Single-residue edits to a minibinder against a Percomorphaceae galectin

The target was a galectin from Percomorphaceae, possibly one domain of the full protein: MSDSINKQTQGGKTALQMNSVFLCNYNSGQPATNPTWPGGQPAANPTWPGGQPAANPTWPGGQPATNPTWPGGNPSQPAAPQNSLVVPYKQTLPQGIYDKLLITIAGTIKPNAKMITLDFLAGNDLAFHFNPRFNEDGKKVIVRNSCVSTKWGKEERELQQFPFVQGQPFEMKILCTNNEFKVAINNSHLLEFKHRFTNLRAINVLHIYNDLTLSNVQMQTLS

The starting design was a 64-residue minibinder: MSGLTPEERQEDIHFTRVQIRHTQDKLDRIAKDPNPGSRANVREARRARIRLARLQRRLAALLA

The two are predicted to dock like this:
Amino acid sequence: MSDSINKQTQGGKTALQMNSVFLCNYNSGQPATNPTWPGGQPAANPTWPGGQPAANPTWPGGQPATNPTWPGGNPSQPAAPQNSLVVPYKQTLPQGIYDKLLITIAGTIKPNAKMITLDFLAGNDLAFHFNPRFNEDGKKVIVRNSCVSTKWGKEERELQQFPFVQGQPFEMKILCTNNEFKVAINNSHLLEFKHRFTNLRAINVLHIYNDLTLSNVQMQTLS
Amino acid sequence: MSGLTPEERQEDIHFTRVQIRHTQDKLDRIAKDPNPGSRANVREARRARIRLARLQRRLAALLA
């Protein structure tokens, strides 16, 4: 039961048309909140913190403002909306990544999406490259890799199910641990990526780009 | 000389390196195809090599 990772995709179509992608701003898109979630909890060994979608752990920098005691006028200062979740999107991680950091990303895959990309960066090093591709030679694949000291590592491509649907909303959770990134899509476990770049606190930028729109990006520290 | 900030230059370097990797991966897949010399594969490999050269030139300019 070992090597079924490549059987998901068969086909001779090439992704050549996708290879001419340049750095572009991807923006616009409507948040959608109607996905049919594909199913229950993963059967894999990854232990998601129990009930985390129902739990609301506090961020280590303070409590959520659940009782804003604004006097009369809300200080709804429209700081220039840094919530402009315009793709390409950059999220700074002020303390890097660390055990029990949960990153929640909600958005919508564009209708004719060719790929999406999440990159975790430490300066010039790419600690975790997460790259779903919707048509690589007729197959849907998710490429994971690293680029440390300008050298790409070994690609990881094992995949039981491709969870992203063109034109549909999604929710991604990335749980950081001391040993790995754990990724779930729509509350179903997808994959792990063991740390190759081990100075976790130096991994302090997340880029999200290509063929999606974003509606929410949040970080929480689980207890 | 563009008006790129140092941060924008670093981001462009990063994105260009990723695009180079994707183009190299395409060439590697073509080379592993059961019929790498077919007309379609030869044409696609030629297009990918042209793109790769352009991306490598852009990376060199960003690093200069």

The site lay across the target's strands and neighboring loops. The strands supplied a patch of Leu121, Leu126, His129, His207 and Tyr209, along with the charged Lys90, Asp119 and Arg133. The loops added Thr150, Trp152 and more charges in Glu136, Asp137, Glu155 and Arg157. The binder met this surface with its first helix, from Glu7 beside target Lys90 to Arg29 beside target Glu136 and Asp137.

All structures and binding effects described here were computed, not measured. Each step made one edit to the baseline, the best design up to that point.

Changing binder Asp25 to Ile ranked far lower than the starting design. The aspartate had formed a salt bridge with target Arg133 while lying near the like charge of Glu155. The variant could not be placed reliably, so it is only an inference that a branched hydrocarbon suited these charged neighbors poorly.

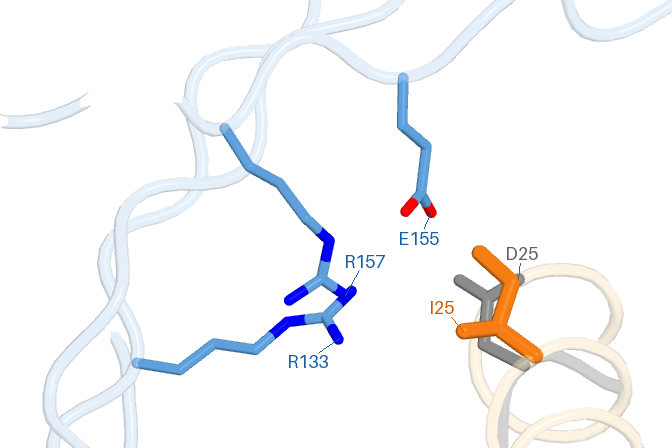
Asp25 to Ile is laid onto the baseline pose near target Arg133, Glu155 and Arg157, with the old side chain gray, the new one orange and target residues blue. In every panel, a dashed line is a polar contact in that particular model; the text goes by what most predictions agree on, which may be fewer bonds.

For binder Val18 to Ile, the predicted effect was negative. Valine had rested against target His129 and Trp152. Isoleucine's extra carbon may have crowded those rings, though the variant's position was too uncertain to tell.

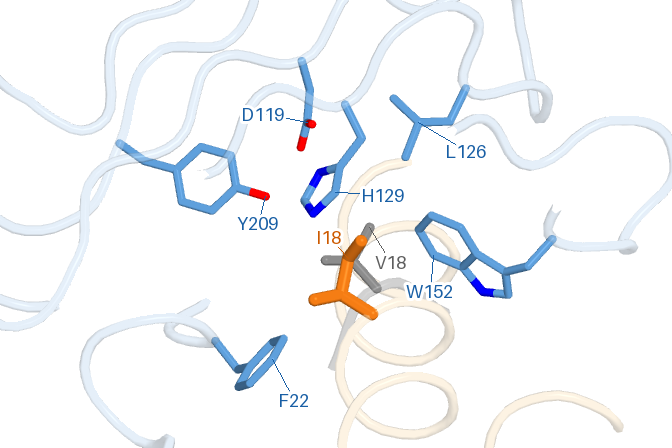
Val18 to Ile is shown among target Leu126, His129, Trp152 and Tyr209.

Binder Glu7 to Arg was computed to be strongly unfavorable. The edit removed a salt bridge with target Lys90, and no dependable pose emerged. Putting a positive side chain beside that lysine plausibly turned attraction into repulsion.

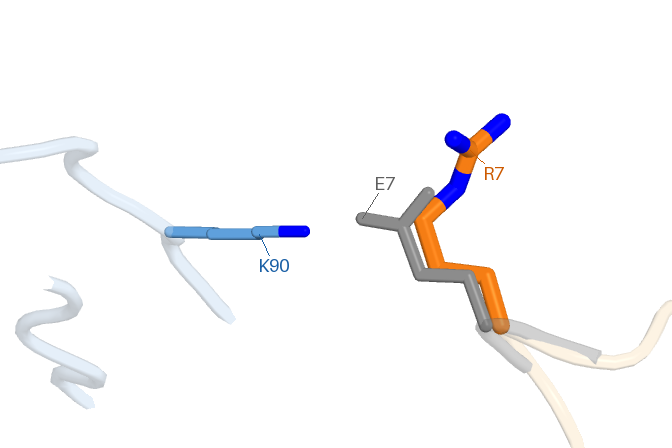
Glu7 to Arg is overlaid on the baseline pose beside target Lys90.

The next step, binder Arg29 to Pro, ranked lower. Arginine had made salt bridges with target Glu136 and Asp137, despite the nearby positive charges of Arg133 and Arg157. Proline cannot form those bridges and tends to disrupt a helix, and without a trustworthy model either cause remained possible.

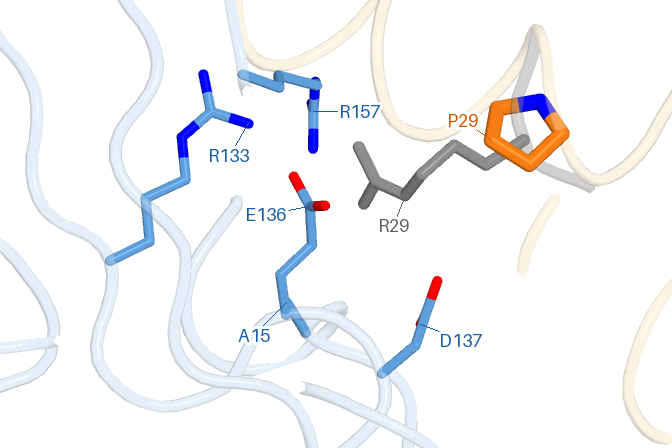
Arg29 to Pro is laid onto the baseline pose near target Arg133, Glu136, Asp137 and Arg157.

Binder Asp25 to Asn had a negative predicted effect. Asparagine kept roughly the same shape but lacked the charge that had attracted target Arg133 and opposed Glu155. The lost salt bridge may have outweighed any relief from repulsion, although the new contacts were unresolved.

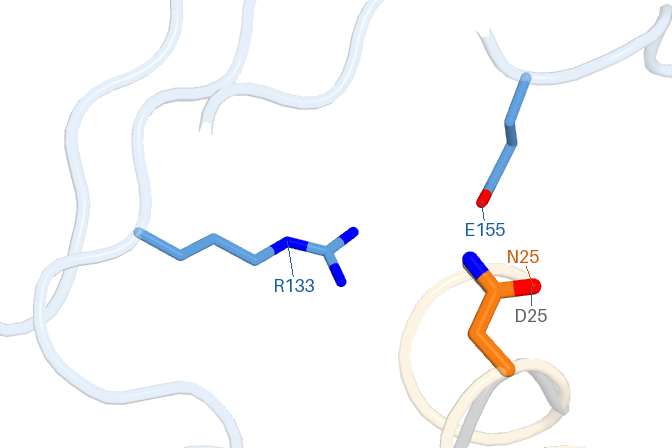
Asp25 to Asn is overlaid on the baseline pose with target Arg133 and Glu155.

With binder Phe15 changed to Ile, the design ranked much lower. The phenyl ring had lain against target His207 and Tyr209, whereas the variant found no convincing placement. A shorter, branched side chain probably could not replace that broad aromatic contact.

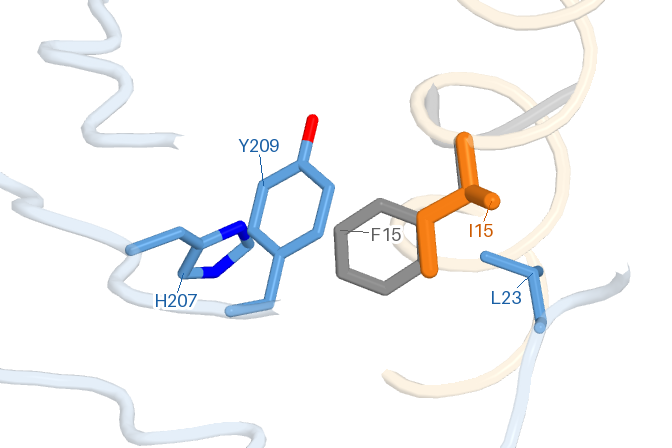
Phe15 to Ile is laid onto the baseline pose beside target His207 and Tyr209.

Binder Arg29 to Lys was computed to be very unfavorable. Lysine kept the positive charge that had paired with target Glu136 and Asp137, yet the complex could not be modelled with confidence. Arginine's longer reach and its ability to donate several hydrogen bonds may have mattered beyond charge alone.

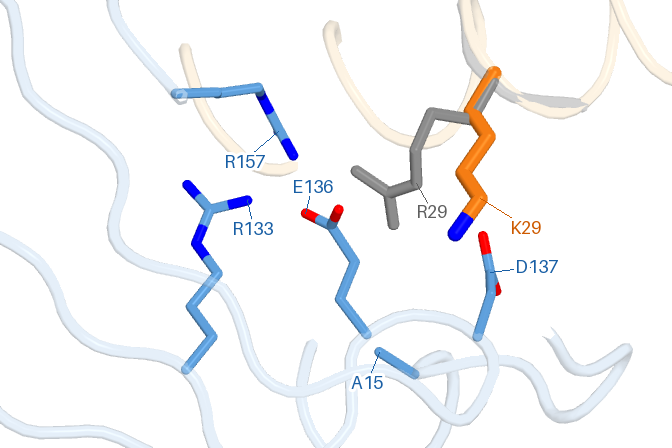
Arg29 to Lys is overlaid on the baseline pose among target Arg133, Glu136, Asp137 and Arg157.

The predicted effect of binder His14 to Phe was strongly negative. Histidine had hydrogen-bonded to target Asp119 while nestling against Leu121 and Leu126. Phenylalanine offers a ring with no polar atoms, so it may have left the aspartate without a partner, though no reliable pose confirmed this.

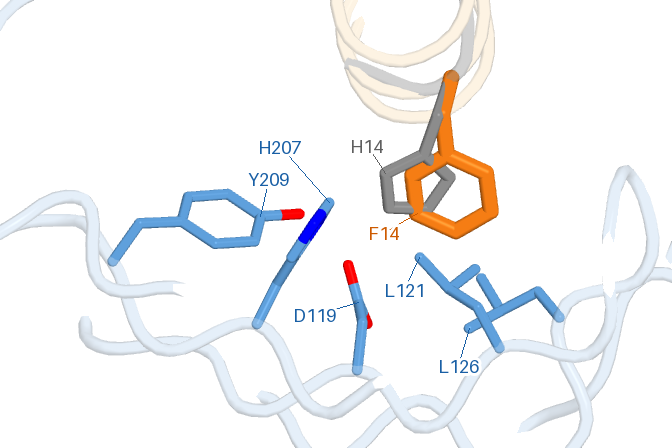
His14 to Phe is laid onto the baseline pose near target Asp119, Leu121 and Leu126.

Binder Arg29 to Met ranked lower, and the starting design remained the baseline. Methionine is long but neutral and could not keep the salt bridges to target Glu136 and Asp137. Its placement was also uncertain, and the contacts did not explain why lysine had fared worse than either methionine or proline.

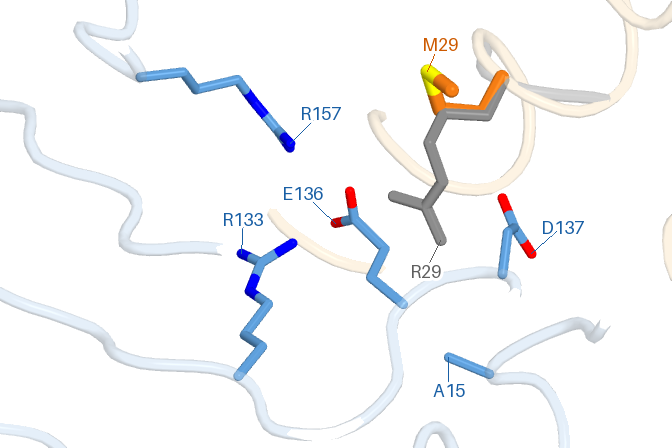
Arg29 to Met is overlaid on the baseline pose with target Arg133, Glu136, Asp137 and Arg157.

Binder Asp25 to Ser ranked higher and became the baseline. The pose shifted, the salt bridge to target Arg133 disappeared, and serine only grazed Glu155. Isoleucine and asparagine had also removed the negative charge, so relief from repulsion could not be the whole reason. Being both small and polar probably let serine fit where they did not.

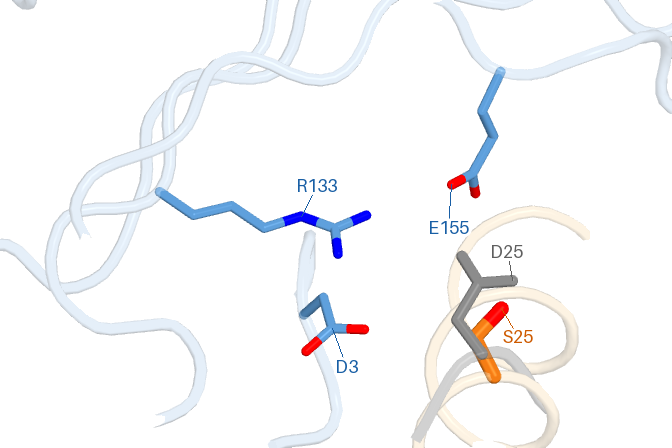
Asp25 to Ser is shown with target Arg133 and Glu155.

On that baseline, binder Arg17 to Leu was computed to be strongly favorable and was carried forward. Arginine had only brushed target Thr150 and Trp152. Leucine settled against Cys147 and Thr150, and a backbone hydrogen bond linked the residue to Trp152. A compact hydrophobic side chain seemed to suit this spot, but the binder adopted a different pose, so the gain may not have been purely local.

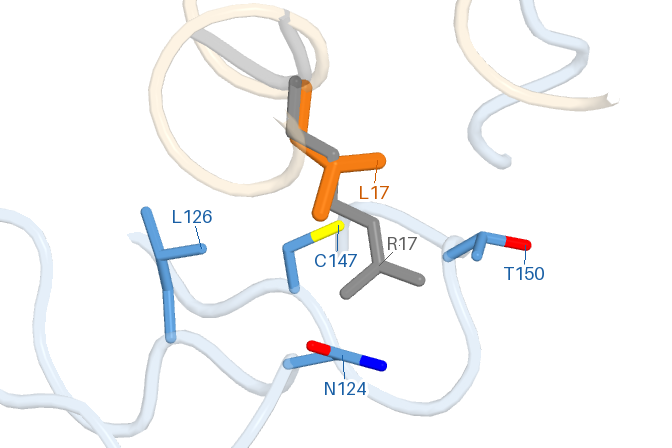
Arg17 to Leu is shown near target Leu126, Cys147 and Thr150, with the old binder laid onto the new pose.

Binder Arg21 to Gly had a positive predicted effect and joined Ser25 and Leu17 in the baseline. Arginine had leaned on target Trp152 and by then also formed a salt bridge with Glu155, while glycine scarcely reached Trp152. As the pose shifted, binder Val18 lost its contact with that tryptophan, but binder Ser25 gained hydrogen bonds to target Glu155 and Arg157. Removing the long side chain may have let the helix seat better, enough to offset the lost contacts and glycine's usual cost to helix stability.

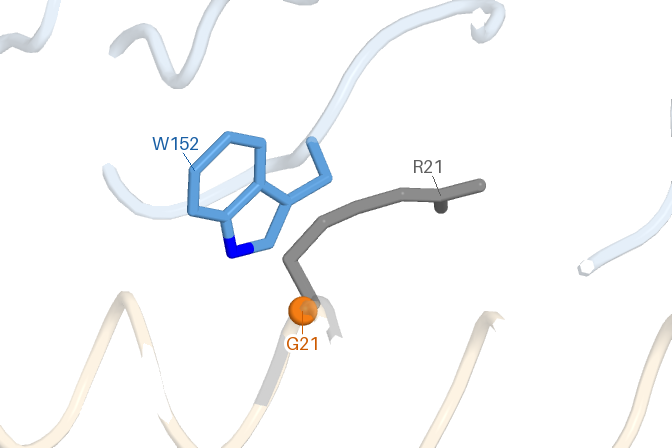
Arg21 to Gly is shown beside target Trp152, with the old binder laid onto the new pose.

Changing binder Asp28 to Arg left the ranking about level, and the edit was not kept. Aspartate had made no consistent target contact, whereas arginine formed a salt bridge with target Glu155 in a shifted pose. Such bridges can add little when water competes for both charges, which may have been the case here.

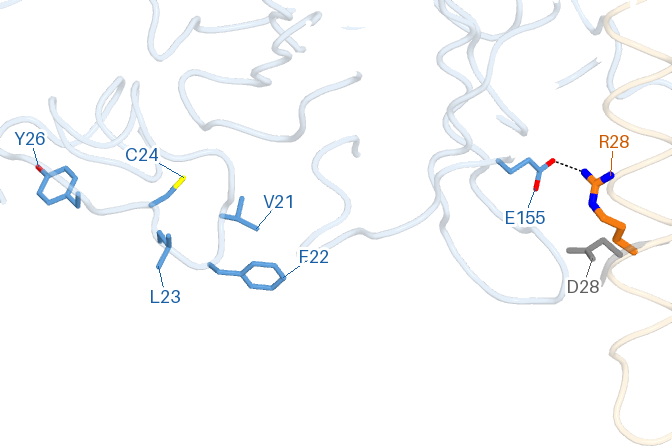
Asp28 to Arg is shown with target Phe22, Tyr26 and Glu155.

Binder His22 to Ser was computed to be roughly neutral, so the baseline retained histidine. That residue had contacted target Met115 and hydrogen-bonded to Arg133. After a shift in pose, serine lay against target Met18 instead. The contacts did not make clear why this exchange cost so little.

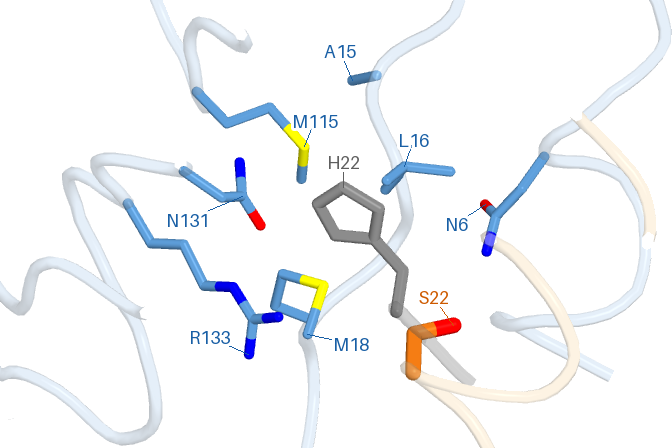
His22 to Ser is shown among target Met18, Met115, Asn131 and Arg133.

Binder Glu11 to Trp ranked about the same as the baseline and was not carried forward. The pose shifted, and a salt bridge with target Lys90 gave way to packing against Pro88, Tyr89, Lys90, His207 and Tyr209. The broader contact may simply have balanced the lost charge pair.

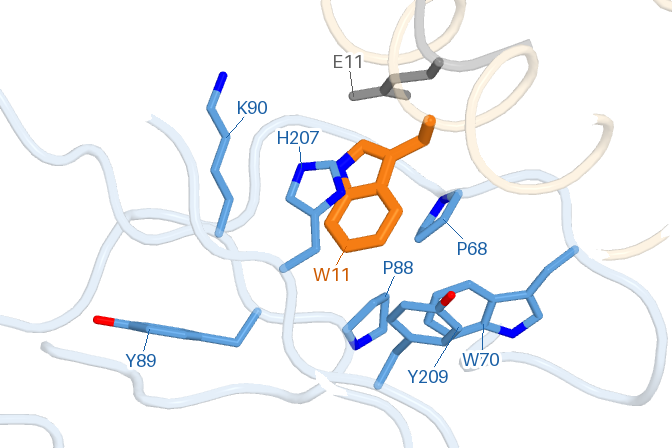
Glu11 to Trp is shown with target Pro88, Tyr89, Lys90, His207 and Tyr209.

For binder Ser25 to Leu, the predicted effect was negative, and serine stayed. Its hydrogen bonds to target Glu155 and Arg157 were lost, and in the shifted pose leucine only skimmed Arg133, Glu136, Glu155 and Arg157. As with isoleucine, a bulky nonpolar group appeared ill matched to this charged cluster.

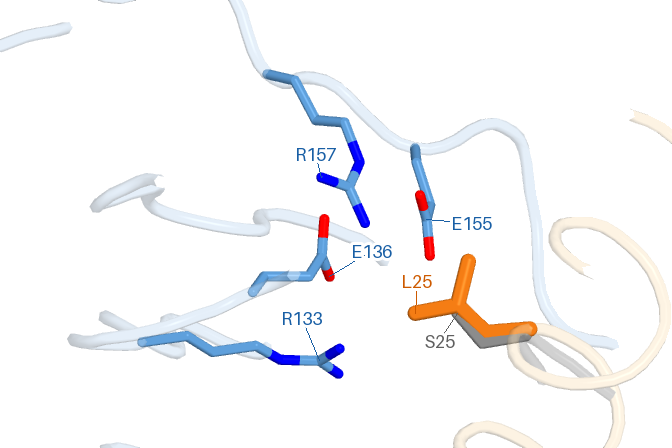
Ser25 to Leu is shown near target Arg133, Glu136, Glu155 and Arg157, with the old binder laid onto the new pose.

The best design overall combined Asp25 to Ser, Arg17 to Leu and Arg21 to Gly. It ranked far higher than the start, and its interface was predicted with confidence.

Its sequence was: MSGLTPEERQEDIHFTLVQIGHTQSKLDRIAKDPNPGSRANVREARRARIRLARLQRRLAALLA

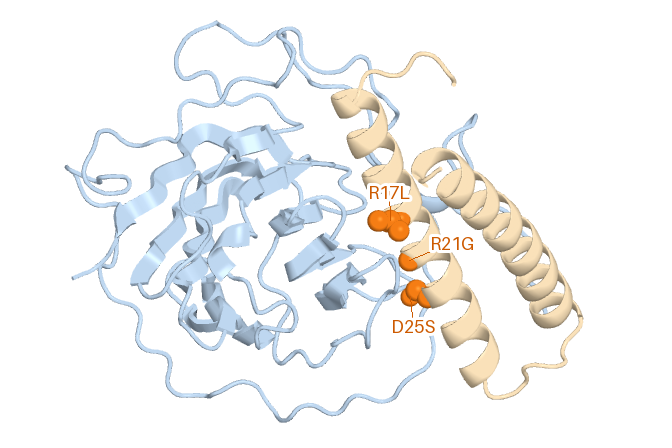
The whole final complex is shown with the target pale blue, the binder pale orange and the side chains that differ from the start as orange spheres.

Against this target, the predictions favored a helix with a hydrophobic middle and well-matched polar groups around it. Binder position 17 did best with leucine against target Cys147 and Thr150, and Leu59 from the binder's second helix also met that threonine. Position 14 favored histidine, which could both hydrogen-bond to target Asp119 and pack on the strands, while position 18 preferred valine to the larger isoleucine beside target His129. Further along, the predictions favored glycine at 21, a small polar serine at 25 facing target Glu155 and Arg157, and arginine at 29 for target Glu136 and Asp137.

Binder positions 11, 22 and 28 each tolerated the one alternative tried, with no predicted gain from the new contacts. The predictions argued against Phe at 14, Ile, Leu or Asn at 25, and Pro, Met or even Lys at 29. They also strongly disfavored Arg at 7 and Ile at 15, although both were tested only in the starting design, and neither Glu7 nor Phe15 was among the main contacts in the final pose.